The target is a bacterial DUF4911 domain-containing protein.

Target sequence: MLIAVITNRWRRSVIQCRTVSRYVRLDRKDISYVRYVFEGYDGVANVTTVDGLRAVVKVTAVPDFVDVVDGIIEALSREIRCELLS

Starting antibody Fv, with each chain numbered sequentially: VH: QVQLQQSGAELVKPGASVKLSCKASGYDITEYPTNWVRQRPEQGLEWIGWILAEFDKIQYNEKFKGKATLTTDTSSSTAYMQLSRLTSEDSAVYFCARQRQYQALEYWGQGTLVTVSA VL: DIVMTQSPATLSVTPGDRVSLSCRASQSVRKLLHWYQQKSHESPRLLIKYASTLQSGIPSRFSGSGSGSDFTLSINSVEPEDVGVYYCQNTLLPPYTFGAGTKLELK

Backbone model:
């Protein structure tokens, strides 16, 4: 018996619509760099500024990539001020 | 198409310096980290460092600080690596490779052979 | 420095064999582990990124698994053109070290 759920195109589309988010505090000067790191062609997440004055951004990814995103946040935290809030 | 074209082979004497180039086609080299990797004869890959000019960022492997100096030229979309005070231990093929930050090295140059011989 | 330990050093195979190559990191690298293939006299080629994501244009017989510190590259059914050296690399913790490589050769 094949697992039709994982090979069905419309079911895969529904699954990919679900997202996981991480909120991160930066220095304001680094917002464009963090957006660069995550977004673009072959990007792994989308970055949305949620508080420009306090430099809080929301990093949003599909579930399959959340572990990659957490790794990149960890790597960033060794290079810049990059505080995971949630 | 993304392509990295490296400069030709170098034959140099001990104590000299050499400057290797890596020219990007299909993108602006200053917009992506350019990594440099050494491979000595019949040995594995050694990471040297990377440079990302758009954000004024550079990182070296401590092993290569003082040996390698990374720069870019925005007008020619070219990355450079200067190797100083060459010894026979520096004889190797040197690759450049394009990265997205903290991610894989997706595109590689063809390599430049450096031979240091008295 | 993170040490990336690859085993075995050499793997002799017959076309059609299913093979697995091991890479172990001395500290967790989460999913920031990548696999490259280098054929004789060529530049390395990216096969797998983020431990398990197949690079565009790479045959589906290649797959990767693992997270943290233990990783595996698998070749479902080896073909003669798969001869070469396979390297893993960490991009979480600098220096971004490579393993010493696993040489895949035909019997």
């Amino acid at each position: 018996m094949l697992i039709a759920v994982i090979t069905n195109r419309w079911r895969r589309s529904v699954i990919q619509c679900r997202t996981v988010s991480r909120y991160v505090r930066l220095d304001r000067k680094d917002i464009s760099y963090v957006r660069y790191v995550f977004e673009g062609y072959d990007g792994v997440a989308n970055v949305t500024t949620v508080d420009g004055l306090r430099a809080v951004v929301k990093v949003t990814a599909v579930p399959d990539f959340v572990d990659v995103v957490d790794g990149i946040i960890e790597a960033l935290s060794r290079e810049i001020r990059c505080e995971l809030l949630s | 198409q993304v392509q990295l074209q490296q400069s030709g082979a170098e034959l140099v004497k001990p104590g000299a310096s050499v400057k290797l180039s890596c020219k990007a086609s299909g993108y602006d080299i200053t917009e992506y980290p350019t990594n440099w990797v050494r491979q000595r004869p019949e040995q594995g890959l050694e990471w040297i460092g990377w440079i990302l000019a758009e954000f004024d960022k550079i990182q070296y492997n401590e092993k290569f600080k003082g040996k390698a100096t990374l720069t870019t030229d925005t007008s020619s979309s070219t990355a450079y690596m200067q190797l100083s005070r060459l010894t026979s231990e520096d004889s190797a093929v040197y690759f450049c490779a394009r990265q997205r930050q903290y991610q894989a090295l997706e595109y590689w140059g063809q390599g430049t052979l450096v031979t240091v011989s008295a | 420095d993170i040490v990336m330990t690859q085993s075995p050093a050499t793997l002799s195979v017959t076309p059609g064999d299913r093979v697995s190559l091991s890479c172990r990191a001395s500290q967790s690298v989460r999913k920031l582990l990548h696999w490259y293939q280098q054929k004789s006299h060529e530049s390395p080629r990216l096969l797998i990124k983020y431990a398990s994501t197949l690079q565009s244009g790479i045959p589906s017989r290649f797959s990767g698994s693992g997270s943290g510190s233990d990783f595996t590259l698998s070749i479902n059914s080896v073909e003669p053109e798969d001869v070469g050296v396979y390297y893993c690399q960490n991009t979480l913790l600098p220096p971004y070290t490579f393993g010493a490589g696993t040489k895949l050769e035909l019997k």

Every structure and binding outcome here is a computed prediction, not a measurement.

## Trial 1

Problem: Would adopting heavy I58T, heavy Q101H and light R30K improve predicted binding over the starting template?

Solution: No, it is a predicted setback, and the template stays. In CDR-L1, lysine loses light R30's salt bridge to target E74 and its contact with D70, a plausible cost. In CDR-H3, histidine preserves heavy Q101's hydrogen bond to target Y33 and adds a backbone bond to Y41. Heavy 58 in CDR-H2 makes no lasting contact either way. No single mutation can be blamed.

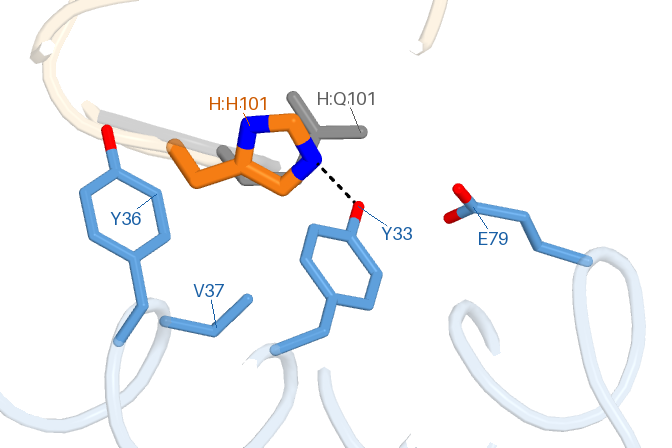
Heavy Q101H near target Y33, Y36, V37 and E79, with the old side chain gray, the new one orange and the target blue. Throughout, dashed lines are the polar contacts of just the one model drawn; the text follows the consensus of the predictions, so the two can differ.

## Trial 2

Problem: How would you summarise the predicted binding consequence of light L92N?

Solution: Predicted binding is essentially unaltered, so the template stands. This CDR-L3 leucine rests against target G71, E74 and A75, whereas asparagine hydrogen-bonds to G71's backbone, E74 and R78. The polar gains seem to offset the lost packing.

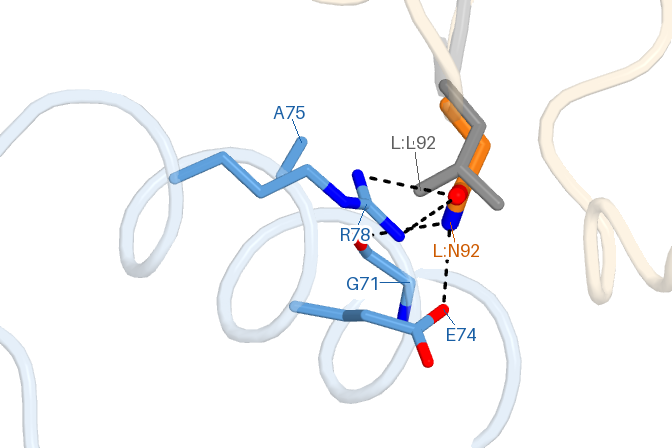
Light L92N beside target G71, E74, A75 and R78.

## Trial 3

Problem: What does heavy Y102T do to the modelled strength of the complex?

Solution: It weakens the modelled complex and is dropped. The CDR-H3 tyrosine lies against a hydrophobic patch of target V37, I72, A75 and L76 and hydrogen-bonds to E79. Threonine keeps none of this, probably because it is too short.

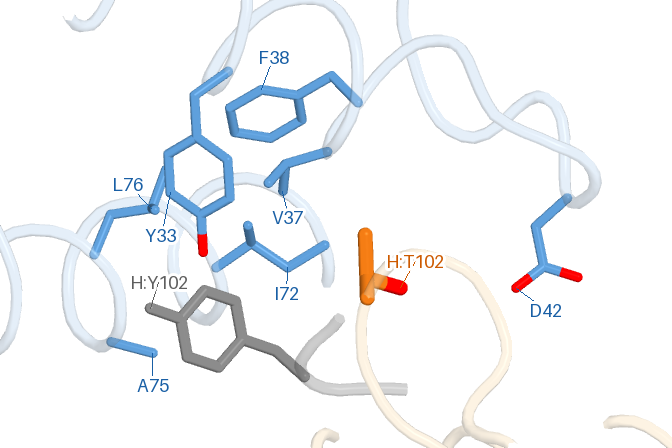
Heavy Y102T with target V37, I72, A75 and L76.

## Trial 4

Problem: Which way does predicted binding move with heavy Y32F, heavy K57Y and light Y50W?

Solution: Predicted binding falls sharply, and the template stays. In CDR-H2, heavy Y57 still touches target Y33 but cannot form lysine's salt bridge to E79. In CDR-L2, light W50 trades target V44 for Y41, while heavy 32 in CDR-H1 only grazes target Y36 either way. Lost charge pairing and added bulk may both contribute.

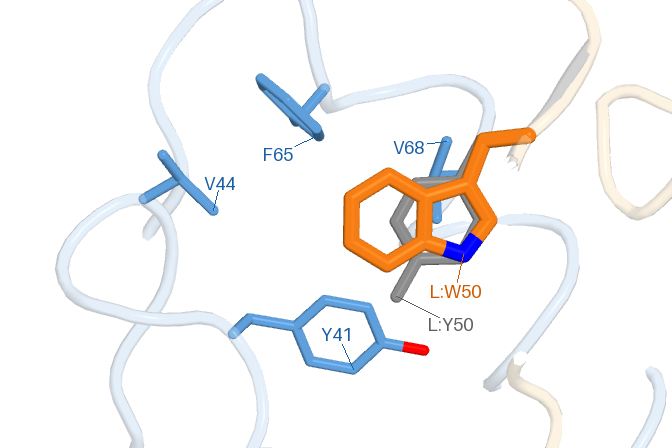
Light Y50W among target Y41, V44, F65 and V68.

## Trial 5

Problem: What verdict would you give heavy Y102E for predicted binding?

Solution: Strongly unfavourable: predicted binding plunges, and the mutation is discarded. Glutamate loses all the tyrosine's contacts, and heavy Q101's bond to target Y33 goes too. A negative charge is presumably ill suited to a greasy patch bordered by target E79.

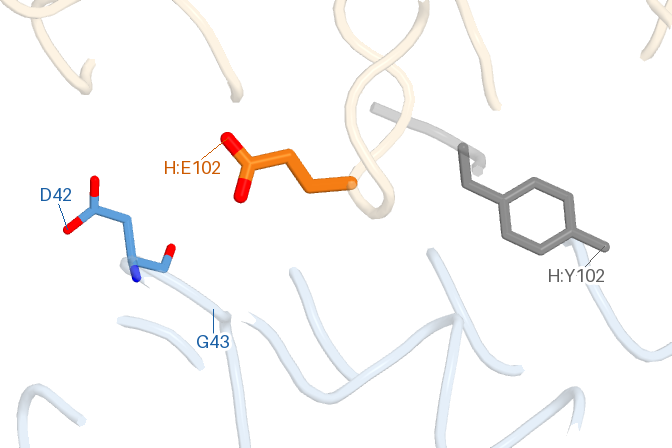
Heavy Y102E near target D42 and G43, with the old binder overlaid on the new pose.

## Trial 6

Problem: Would replacing the template with the heavy L52I, light K49L and light Y50I variant improve predicted binding?

Solution: No, the prediction worsens, so the template remains. Heavy 52 in CDR-H2 still meets target Y36, and light framework position 49 loses only a glancing contact with target D42. Light I50 gives up the tyrosine's packing against target V44, F65 and V68, and the pose shifts. Losing that ring may matter, but its effect is not isolated.

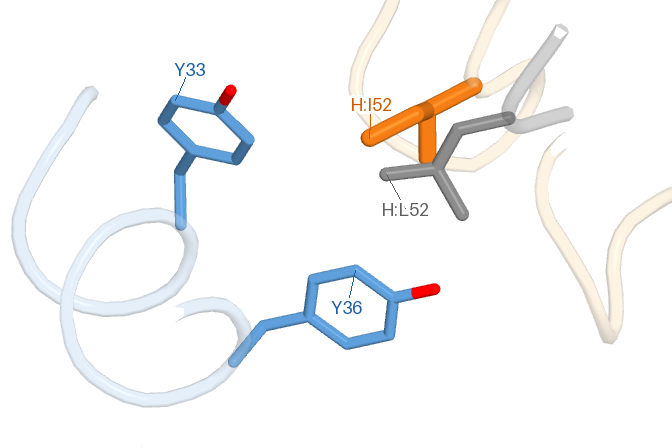
Heavy L52I beside target Y33 and Y36.

## Trial 7

Problem: What is the expected binding consequence of heavy Y32W, R100Y and Y102A?

Solution: Reduced binding is expected, and the template is kept. Heavy W32 still only brushes target Y36. In CDR-H3, heavy Y100 exchanges arginine's bond to the target Y36 backbone for contacts along G40, Y41 and D42. Heavy A102 scarcely reaches target I72, and the vacated hydrophobic patch is a likely cost, as in trial 3.

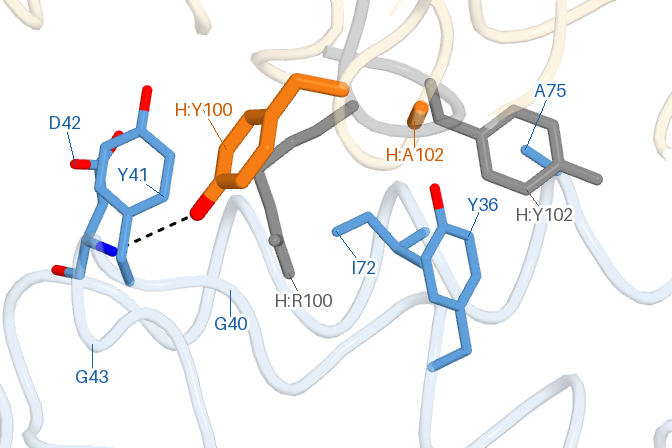
Heavy R100Y and Y102A with target Y36, G40, Y41, D42, I72 and A75.

## Trial 8

Problem: How does light T53I affect the modelled strength of the complex?

Solution: Nothing notable happens to modelled strength, so the template stays. In CDR-L2, isoleucine settles against target F65, which threonine only skims. Light Y50 loses its own F65 contact, so one hydrophobic contact may simply replace another.

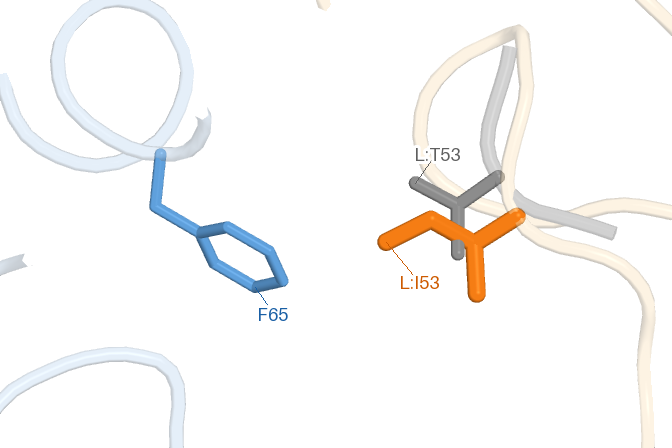
Light T53I next to target F65.

## Trial 9

Problem: In which direction does heavy R100K move predicted binding?

Solution: Predicted binding moves upward, and this variant becomes the template. Lysine retains arginine's hydrogen bond to the target Y36 backbone, adds one to E39's backbone and leans against Y36. Its compact charged tip may fit the carbonyls at this helix end better.

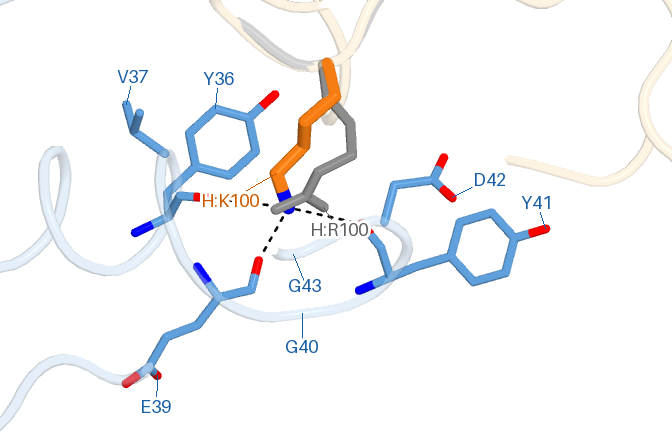
Heavy R100K near target Y36, E39 and G40.

## Trial 10

Problem: What is your verdict on heavy L52R, F55L and Y102F for predicted binding?

Solution: Very unfavourable: predicted binding drops steeply, and the template stands. Heavy R52 still contacts target Y36, but heavy L55, also in CDR-H2, keeps only Y33 from phenylalanine's spread over target S32, Y33 and Y36. Heavy F102 covers the hydrophobic patch but lacks the hydroxyl that bonds to target E79. Any of these changes could contribute.

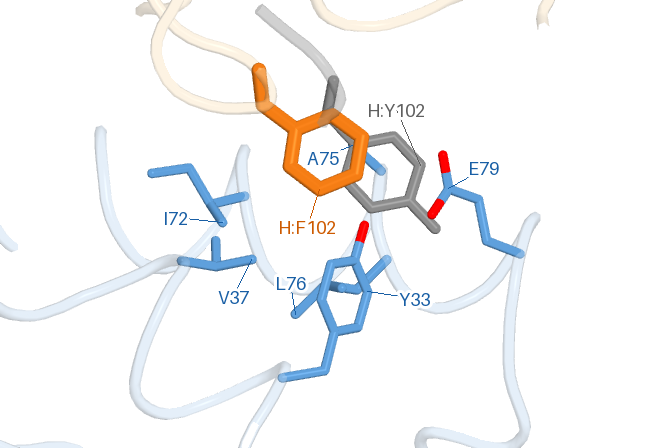
Heavy Y102F against target V37, I72, A75, L76 and E79.

## Trial 11

Problem: Would swapping the template for its heavy Q103P variant improve predicted binding?

Solution: No, it is a large predicted setback and is set aside. The CDR-H3 glutamine hydrogen-bonds to the backbone of target D42, while proline holds no contact. Heavy K100 also loses its bonds to the target backbone, suggesting that rigid proline reshapes the loop.

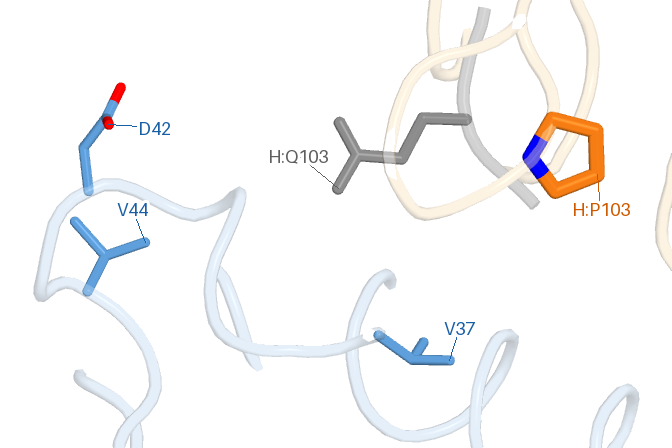
Heavy Q103P near target V37, D42 and V44.

## Trial 12

Problem: How would you sum up the effect of light L32W on predicted binding?

Solution: Predicted binding is reduced, and the template stays. The CDR-L1 leucine nestles against target G71 and I72, but tryptophan meets Y41 and V44 in a different pose. Its double ring may be too large for the original site.

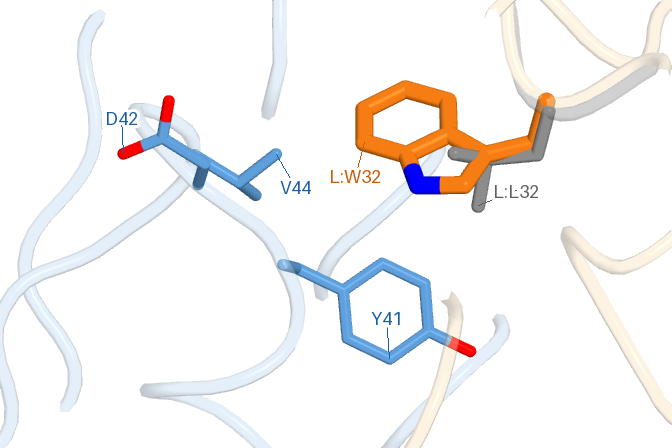
Light L32W near target Y41, D42 and V44, with the old binder overlaid on the new pose.

## Trial 13

Problem: What do heavy Y107I, light L32Y and light L93V do to the modelled strength of the complex?

Solution: They strengthen the modelled complex, and all are carried into the new template. Light Y32 keeps leucine's contact with target G71 and hydrogen-bonds to the backbone of V68 and I72. Light 93 in CDR-L3 still touches target R78, and heavy 107 in CDR-H3 loses a faint contact with target Y41.

The pose shifts: heavy W50 reaches target E79, while heavy K57 loses its E79 salt bridge and heavy K100 its bonds to the target backbone. Light Y32's bonds are a plausible source of the gain, though no variant isolates them.

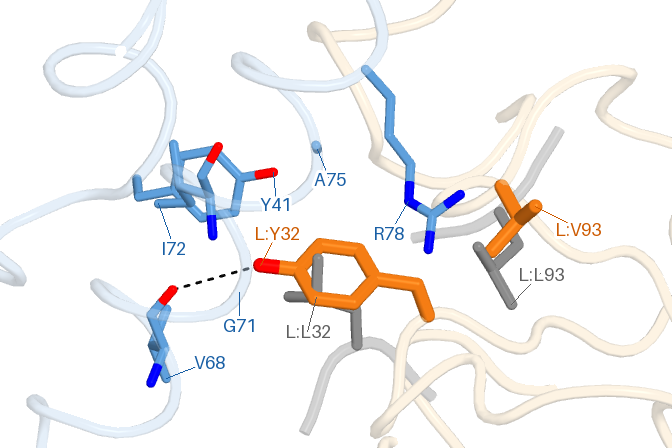
Light L32Y and L93V with target V68, G71, I72 and R78.

## Trial 14

Problem: Where does predicted binding go with heavy L52F, heavy F55L and light Y50W?

Solution: Predicted binding goes far downward, and the template is retained. In the template, heavy L52 and F55 cover target Y33 and Y36, and light Y50 touches target V68. The variant cannot be placed reliably, so contacts do not explain the result. Heavy F55L and light Y50W each appear in an earlier steep decline, but never alone.

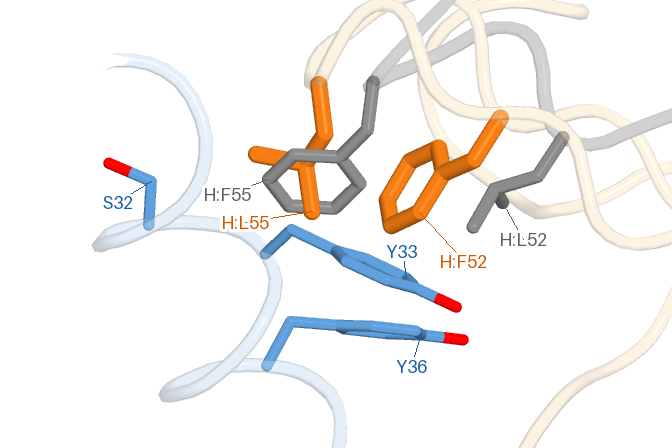
Heavy F55L and L52F with target S32, Y33 and Y36.

## Trial 15

Problem: What verdict do heavy E31K, light R30D and light Y32L earn for predicted binding?

Solution: Highly unfavourable: predicted binding is much lower, and the template holds. Light D30 replaces the salt bridge to target E74 with a like charge, which probably repels. Light L32 gives up tyrosine's bonds to the target backbone. Heavy 31 in CDR-H1 keeps its backbone bond to target Y36, so the light mutations are likelier causes.

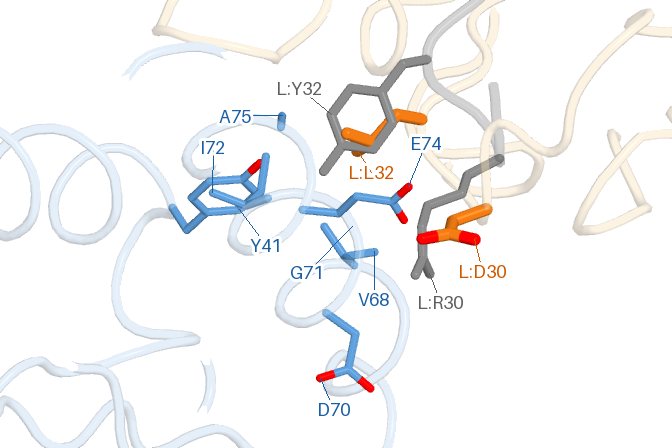
Light Y32L and R30D near target V68, D70, G71, I72 and E74.

## Trial 16

Problem: Would taking heavy Y102P, light V93H and light P94L into the template improve predicted binding?

Solution: No, the predicted setback is large, and the template is unchanged. Heavy P102 abandons the hydrophobic patch and the target E79 bond, touching Y41 instead. In CDR-L3, light H93 stays against target R78, while light 94 moves from R78 to E79. Losing the tyrosine probably contributes, as it does alone in trials 3 and 5.

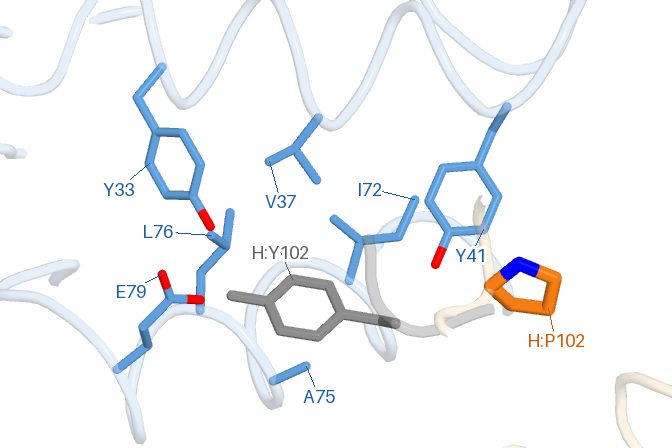
Heavy Y102P with target V37, Y41, A75, L76 and E79.

## What the predictions favour

The best design comes from trial 13 and carries heavy R100K, heavy Y107I, light L32Y and light L93V. Its interface is confidently modelled, and it is predicted to bind better than the start.

Final sequence: VH: QVQLQQSGAELVKPGASVKLSCKASGYDITEYPTNWVRQRPEQGLEWIGWILAEFDKIQYNEKFKGKATLTTDTSSSTAYMQLSRLTSEDSAVYFCARQKQYQALEIWGQGTLVTVSA VL: DIVMTQSPATLSVTPGDRVSLSCRASQSVRKYLHWYQQKSHESPRLLIKYASTLQSGIPSRFSGSGSGSDFTLSINSVEPEDVGVYYCQNTLVPPYTFGAGTKLELK

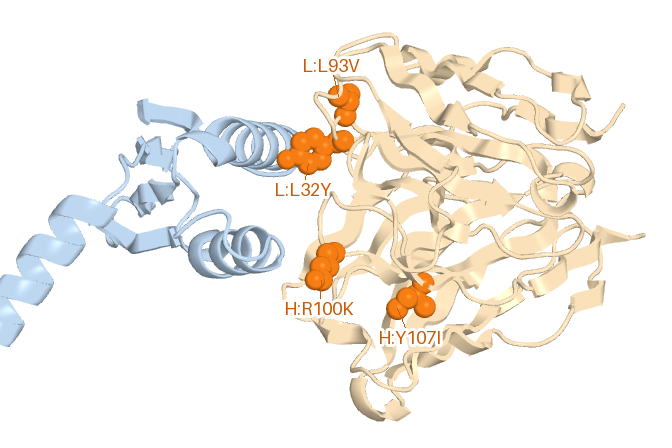
The final complex, with the target pale blue, the binder pale orange and side chains that differ from the start as orange spheres.

The predictions most clearly favour tyrosine at heavy 102, covering target V37, A75 and L76 while bonding to E79. Heavy 103 favours glutamine, which reaches the target's loop backbone. Heavy 100 prefers lysine to arginine, although its bonds do not survive the later pose shift.

Evidence from combined mutations supports heavy L52 and F55 over target Y33 and Y36, arginine at light 30 opposite target E74, and tyrosines at light 32 and 50 near target V68. Light 53 and 92 tolerate the substitutions tried.

The predictions argue against small or acidic residues at heavy 102, proline at heavy 103 and tryptophan at light 32. Less certainly, they also discourage an acid at light 30, leucine at heavy 55 and tryptophan at light 50.